# Substitutions in a nanobody against a bacteriocin immunity protein

The target was a bacteriocin immunity protein from a Candidatus Pacearchaeota archaeon.

Target sequence: MAKNDYEKKTAKEMLNLVEQYIKSQDKKPFAEKLNKLSNDVYYKNQSRVSQKMIDLSLAIHSFTQACLSGGRFQDLEEFVPDLKEIIGG

Starting nanobody, numbered sequentially along the chain: EVQLVESGGGLVQAGGSLRLSCAASGSTFSNYPVGWYRQAPGKQRVVVASISPDGNTYYSNSVKGRFTISRDNAKNTVYLQMNSLKPEDTAVYYCWLLDESDTFYWGQGTQVTVSS

This is the structural model for those sequences.
Amino acid sequence: MAKNDYEKKTAKEMLNLVEQYIKSQDKKPFAEKLNKLSNDVYYKNQSRVSQKMIDLSLAIHSFTQACLSGGRFQDLEEFVPDLKEIIGG
Amino acid sequence: EVQLVESGGGLVQAGGSLRLSCAASGSTFSNYPVGWYRQAPGKQRVVVASISPDGNTYYSNSVKGRFTISRDNAKNTVYLQMNSLKPEDTAVYYCWLLDESDTFYWGQGTQVTVSS
Repeated sequence: MAKNDYEKKTAKEMLNLVEQYIKSQDKKPFAEKLNKLSNDVYYKNQSRVSQKMIDLSLAIHSFTQACLSGGRFQDLEEFVPDLKEIIGG
Repeated sequence: EVQLVESGGGLVQAGGSLRLSCAASGSTFSNYPVGWYRQAPGKQRVVVASISPDGNTYYSNSVKGRFTISRDNAKNTVYLQMNSLKPEDTAVYYCWLLDESDTFYWGQGTQVTVSS
């Protein structure tokens, strides 16, 4: 199904970016990619995803926006279980 | 310019409850996503909860079932009700707002200390 395929594909891409963020010394490029992808889901693609994915995308976008605005953060790991649930479910 | 002021922090015994408030000035709150981050001593800032303009919520796994975010748009205020507090919840709690221009604001934070 196109809607379910888009959601799972996008969640897989987000998870890959989170994993690269965690492993990398230079975290900024992965935070930027996550910020853009989550922004696109939340603002442009809500009809293609579940409410859970909408809410998760807002949280990911806000957290990465905080990082890019000069805030210190880590623990994008907090998003991993929710991303895996969307992928598996 | 948006200004955010957190309050309601303090010292509490494990198992207890606190309610944090965050008041916004300089703009209306009602159409923007808002939420909470926390930062424990020596650690980086981590997500706690968010609430969309439509009232939909997200919680980190570490607080699900224990914390509740809500908003009162008439008072330009967001709340975090924290129940069943644990020593691991000890942190400075920051509220944040993301406006229509994608500008991120956060306050100076309020300290929560949970003793065992």

All structures and binding outcomes described here were computed, and none was measured.

## Step 1: Y58W

The substitution Y58W, in the binder's CDR2 loop, was predicted to strengthen binding. The tyrosine had rested against target L56, A59 and F79 and hydrogen-bonded to target D82. Tryptophan kept all of these contacts and also reached target D55. Its larger ring probably covered this partly hydrophobic patch better while still offering a hydrogen-bond donor. This variant became the template, the design on which further substitutions were made.

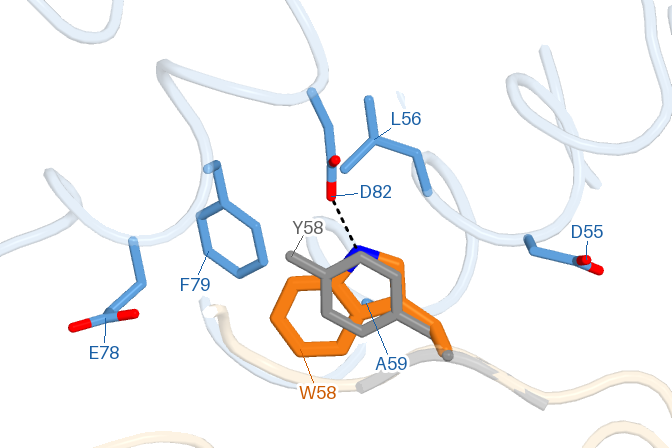
Y58W, with the old side chain in gray, the new one in orange, and target residues including D55, L56, A59, F79 and D82 in blue. The close-ups each come from a single predicted structure, whose polar contacts are dashed; the description keeps to bonds found in a majority of the models.

## Step 2: W58A

With W58A, predicted binding was much weaker. The variant could not be placed reliably on the target, so its contacts were unknown. A methyl group was unlikely to span the surface from target D55 to F79, and it could not hydrogen-bond to target D82. The template kept W58.

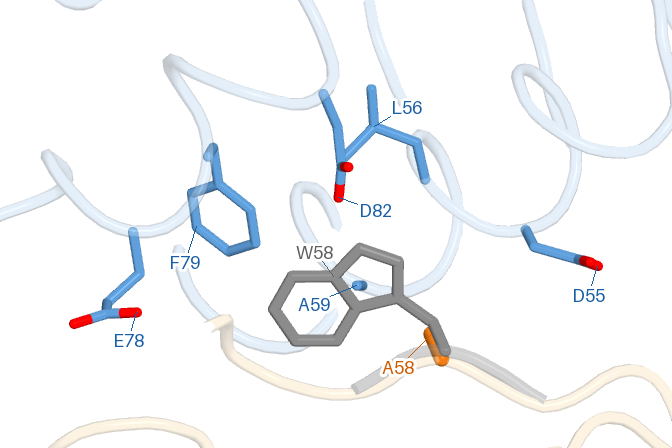
W58A laid onto the template's pose, near target D55, L56, A59, F79 and D82.

## Step 3: S50I, W58Y and F104L

Together, S50I, W58Y and F104L were predicted to weaken binding. In CDR2, isoleucine 50 packed against target L58 and A59, where serine had only grazed A59, while the return to tyrosine gave up target D55. In CDR3, leucine 104 met target A66, as phenylalanine had. Undoing step 1 plausibly contributed, but the three effects could not be separated. None of the substitutions was kept.

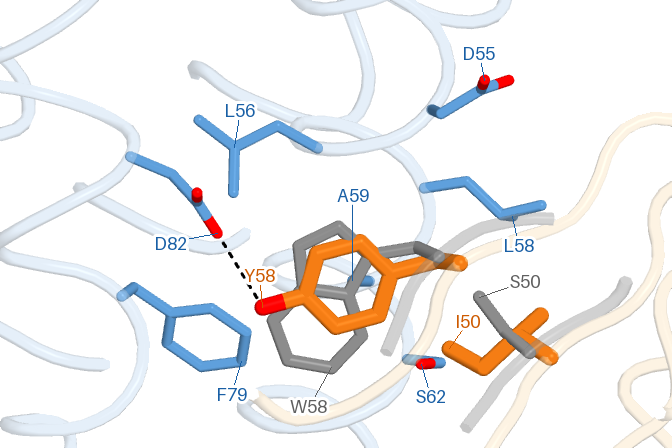
W58Y and S50I beside target D55, L56, L58, A59, F79 and D82.

## Step 4: F104W

On its own, F104W made predicted binding far weaker. The binder's phenylalanine had lain against A66 on a target helix, whereas the tryptophan variant had no dependable binding geometry. Both side chains are aromatic, so the likely problem was the extra bulk or different shape of the indole ring. The template retained F104.

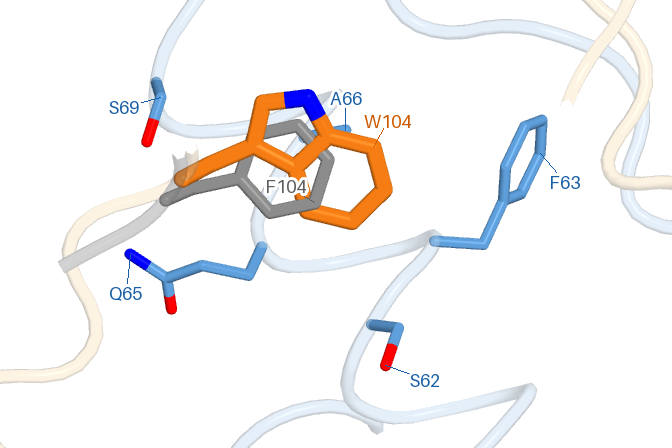
F104W with target S62, F63, Q65, A66 and S69.

## Step 5: S52D, P53I and L98F

Predicted binding weakened sharply with S52D, P53I and L98F. In the template, CDR2 residues S52 and P53 had brushed target Y42, and CDR3 residue L98 had leaned on target Q65. The variant's placement was too uncertain to show what replaced these contacts. A new charge, the loss of a loop-stiffening proline or a bulkier ring could each have mattered, and the set was dropped.

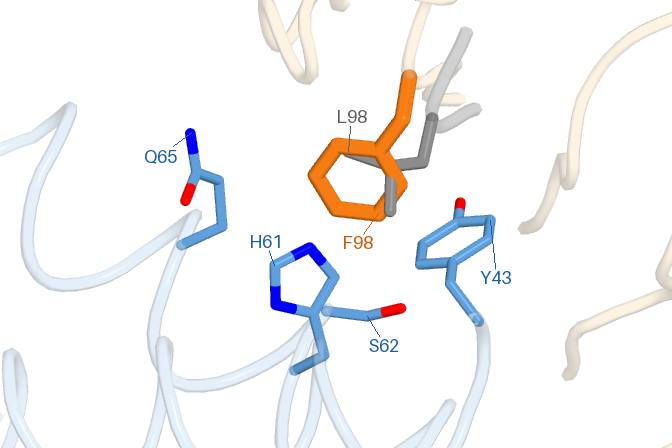
L98F among target Y43, H61, S62 and Q65.

## Step 6: S50D, N56G and L98V

Combining S50D, N56G and L98V was also predicted to weaken binding greatly. No trustworthy complex emerged, leaving only the old contacts to reason from. Aspartate 50 may have buried a charge beside nonpolar target A59, glycine 56 may have loosened CDR2 near target Q51 and D55, and valine 98 may have fallen short of target Q65. The template was unchanged.

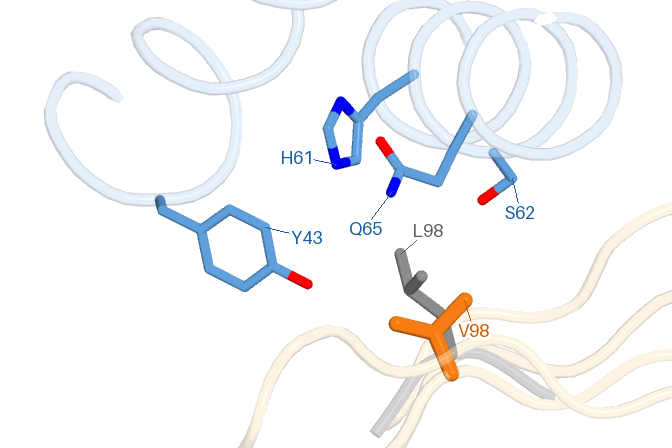
L98V laid onto the template's pose, near target Y43, H61, S62 and Q65.

## Step 7: S50L and T57S

The CDR2 pair S50L and T57S gave stronger predicted binding. Leucine 50 settled against target L58 and A59, a surface that serine had hardly reached, and binder L98 gained contact with target S62. Binder position 57 only skimmed target D55 before and after. The added hydrophobic packing was the likelier explanation, although neither substitution was tested alone. Both entered the template.

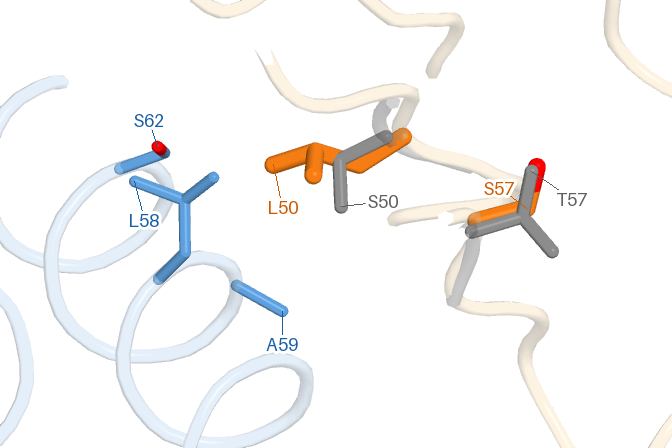
S50L and T57S with target L58, A59 and S62.

## Step 8: F104Q

F104Q was predicted to weaken binding severely, and no reliable arrangement of the two proteins was found. A flexible polar amide was probably a poor replacement for the ring that had covered the methyl group of target A66. Taken with step 4, this suggested that binder position 104 was sensitive to polarity as well as size. F104 stayed.

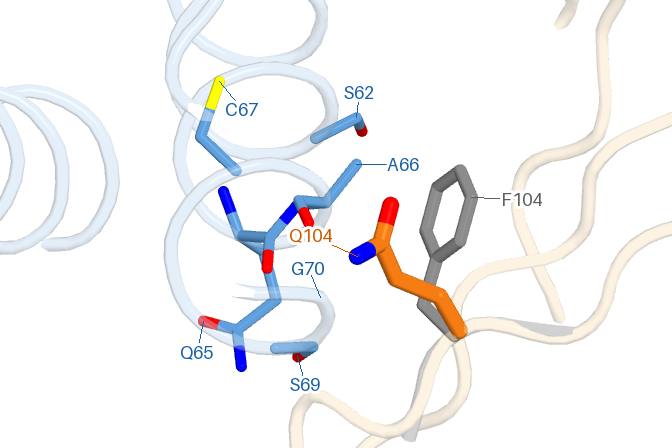
F104Q laid onto the template's pose, near target S62, Q65, A66 and S69.

## Step 9: S57D and W58Y

With S57D and W58Y, predicted binding was much weaker. Serine 57 had sat at the edge of target D55, but aspartate made no lasting contact, perhaps because the two acids repelled each other. Tyrosine 58 still touched target D55, L56 and A59, but it lost target F79 and hydrogen-bonded to the backbone of target L56 instead of D82. Binder framework residue V47 also lost target F79. Neither substitution was retained.

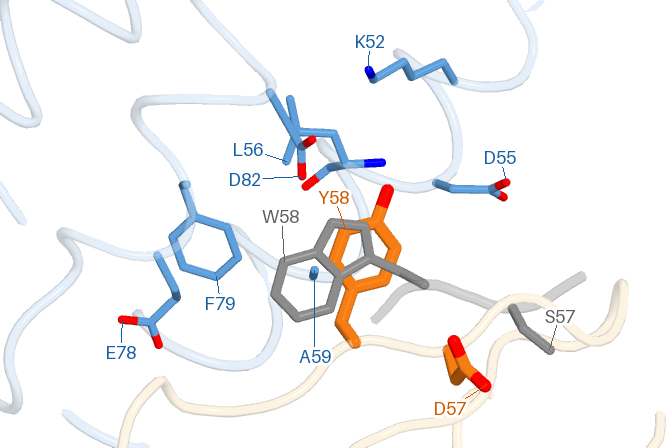
W58Y and S57D near target D55, L56, A59, F79 and D82.

## Step 10: S57T, Y59D and D102Y

The set S57T, Y59D and D102Y left predicted binding far weaker, and the variant's contacts could not be established. S57T merely restored the starting residue. Y59D put an acid where the binder had grazed target D82, inviting repulsion. D102Y removed the CDR3 carboxylate that had hydrogen-bonded to target H61. Either of these last two could have been costly, and all three were discarded.

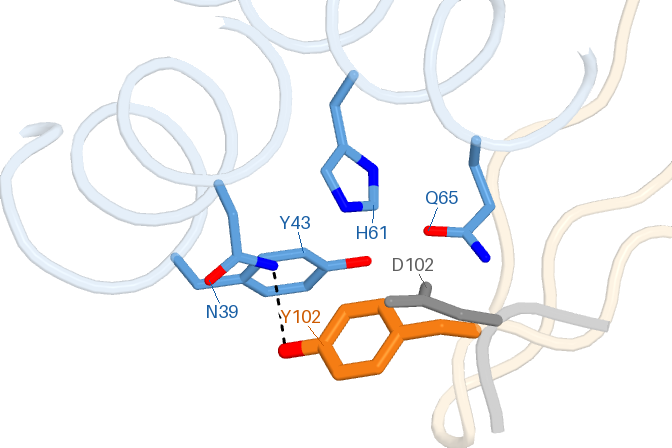
D102Y with target N39, Y43, H61 and Q65.

## Step 11: S52P

The single substitution S52P was predicted to weaken binding greatly. Serine had lightly touched target Y42 and L58, and proline grazed only L58. Nearby, binder W58 lost target D55, while binder N56 gained a hydrogen bond to it. These modest shifts did not explain so large an effect, though proline's restricted backbone may have strained CDR2. The template kept S52.

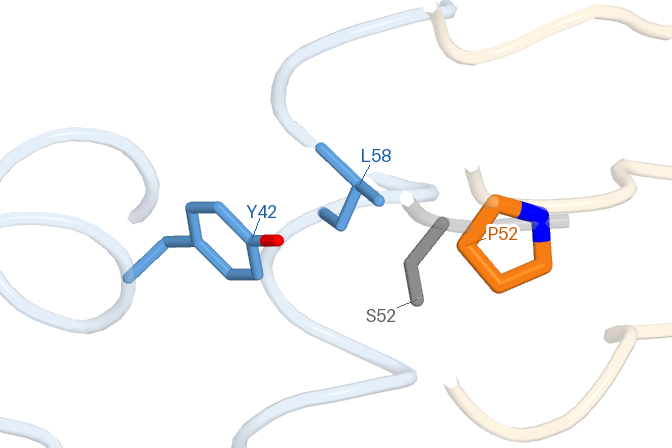
S52P beside target Y42 and L58.

## Step 12: P33D

In CDR1, P33D produced much weaker predicted binding. Proline had packed against target L58, whereas aspartate made only glancing contact with target L58 and S62. Binder D102 also lost its hydrogen bond to target H61, although binder N56 gained bonds to target Y42 and Q51. A carboxylate is costly to remove from water, and a neighboring leucine probably offered little in return. P33 remained.

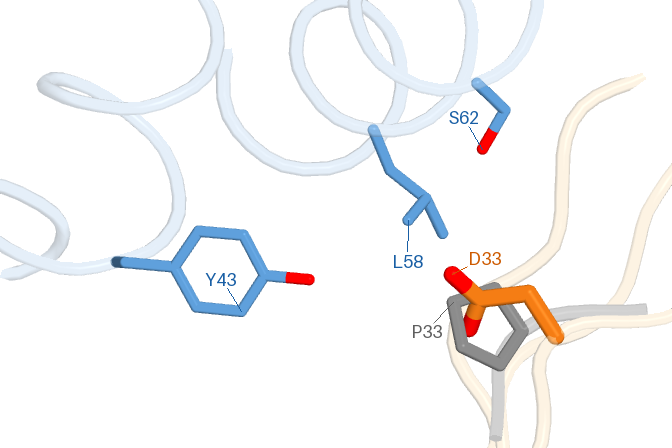
P33D with target Y43, L58 and S62.

## Step 13: N56S, W96S and F104L

Predicted binding was stronger with N56S, W96S and F104L. Serine 56 hydrogen-bonded to target Q51 and D55, which asparagine had scarcely touched. In CDR3, serine 96 gave up the tryptophan's contact with target S62, while leucine 104 reached target Q65 as well as A66.

The rest of the interface shifted too. Binder P33 gained target Y42, and binder Y37 engaged target A66 and the backbone of S62. Binder W58 lost target L56 and its hydrogen bond to D82. The smaller side chains may have let the nanobody settle differently, but no single substitution could take the credit, and F104L had also been part of the set dropped in step 3. All three were carried forward.

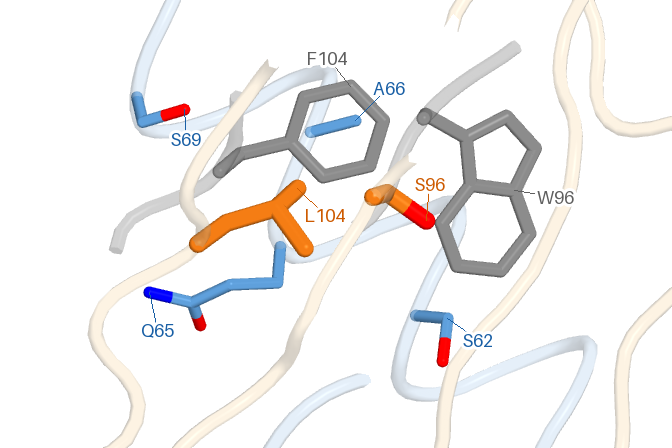
F104L and W96S near target S62, Q65, A66 and S69.

## Step 14: L50I, S52N and S56D

Changing CDR2 with L50I, S52N and S56D was predicted to weaken binding. Isoleucine 50 kept target L58 and A59 but lost the leucine's contact with target S62. Serine 52 had hydrogen-bonded to target Y42 in this template, and asparagine bonded to target D55 instead. Aspartate 56 still bonded to target Q51, but replaced a hydrogen bond to target D55 with a probably repulsive pairing of acids. Although binder W58 regained target L56 and D82, the set was not kept.

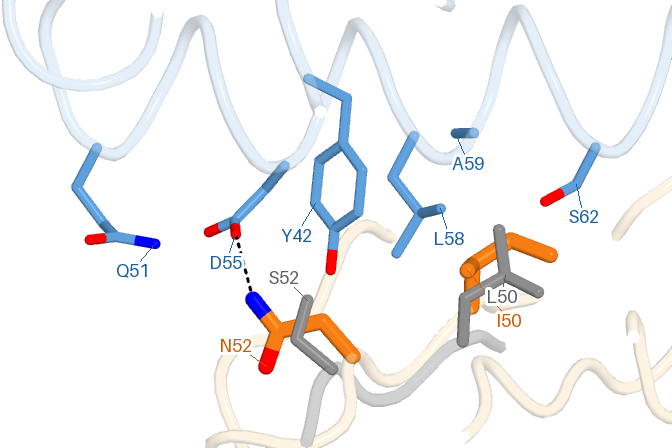
L50I and S52N among target Y42, D55, L58, A59 and S62.

## Step 15: W58D

W58D made predicted binding far weaker and left no credible model of the complex. The tryptophan had covered target D55, A59, E78 and F79. Aspartate presumably both removed that broad packing and brought a negative charge to an already acidic region. The template kept its tryptophan.

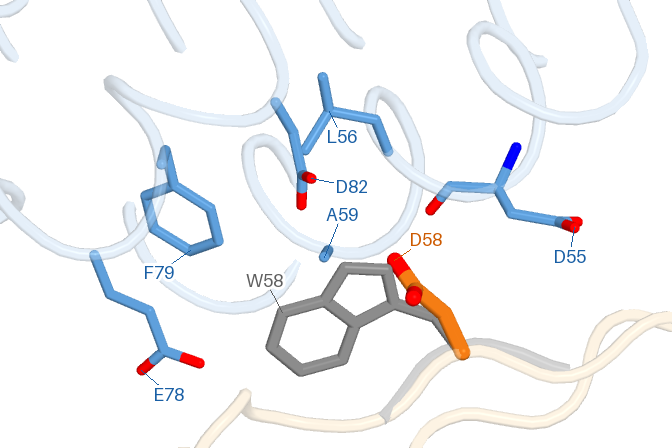
W58D laid onto the template's pose, near target D55, A59, E78, F79 and D82.

## Step 16: L98F and D102F

The CDR3 pair L98F and D102F gave weaker predicted binding. Phenylalanine 98 pressed against target S62, which leucine had only brushed. Phenylalanine 102 lay against target N39, Y43 and H61, but the aspartate's hydrogen bond to target H61 and its backbone bond to target Q65 disappeared. Binder W58 also lost target D55 and E78, and binder L104 lost target A66. The new packing apparently did not repay these losses, and the pair was dropped.

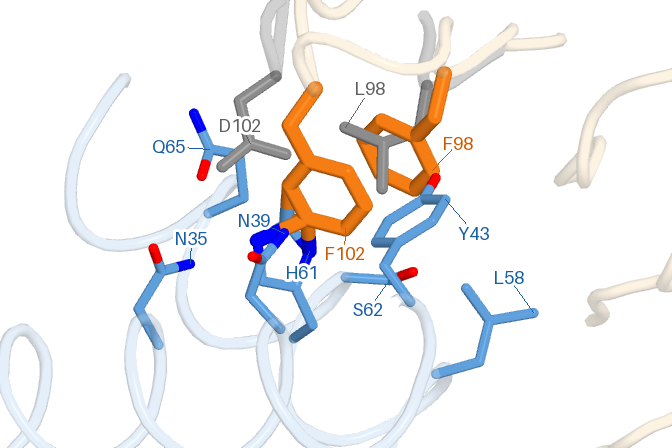
D102F and L98F with target N39, Y43, H61, S62 and Q65.

## The final design and what the predictions favor

The best design was the template from step 13, carrying S50L, N56S, T57S, Y58W, W96S and F104L. Its predicted binding was much stronger than that of the starting nanobody, and its interface was modelled with moderate confidence.

Final sequence: EVQLVESGGGLVQAGGSLRLSCAASGSTFSNYPVGWYRQAPGKQRVVVALISPDGSSWYSNSVKGRFTISRDNAKNTVYLQMNSLKPEDTAVYYCSLLDESDTLYWGQGTQVTVSS

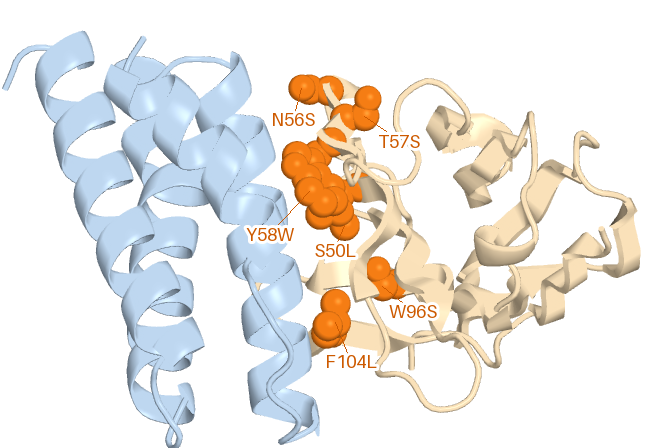
The final complex, with the target in pale blue, the binder in pale orange and the side chains that differ from the start as orange spheres.

The predictions favor a hydrophobic center built from binder W58 against target A59 and F79, binder L50 against target L58, A59 and S62, and binder P33 against target Y42 and L58. Single substitutions supported the large aromatic at 58 and the proline at 33, while the case for leucine at 50 rested on combinations. At binder position 104, facing target A66, they favor a hydrophobic side chain of moderate size, leucine or phenylalanine, over tryptophan or glutamine.

Around that center, they favor small hydrogen-bonding residues on the binder: S52 for target Y42, S56 for target Q51 and D55, and D102 for target H61 and, through its backbone, Q65. That evidence came mostly from grouped substitutions. The binder's framework residues Y37, V47 and W106 also met the target around F63 and A66, but were never varied.

The predictions argue against proline at binder position 52, aromatic replacements for binder D102, and new acids facing the target's nonpolar or acidic surfaces. Every variant that introduced an aspartate had weaker predicted binding, although only P33D and W58D tested that change alone.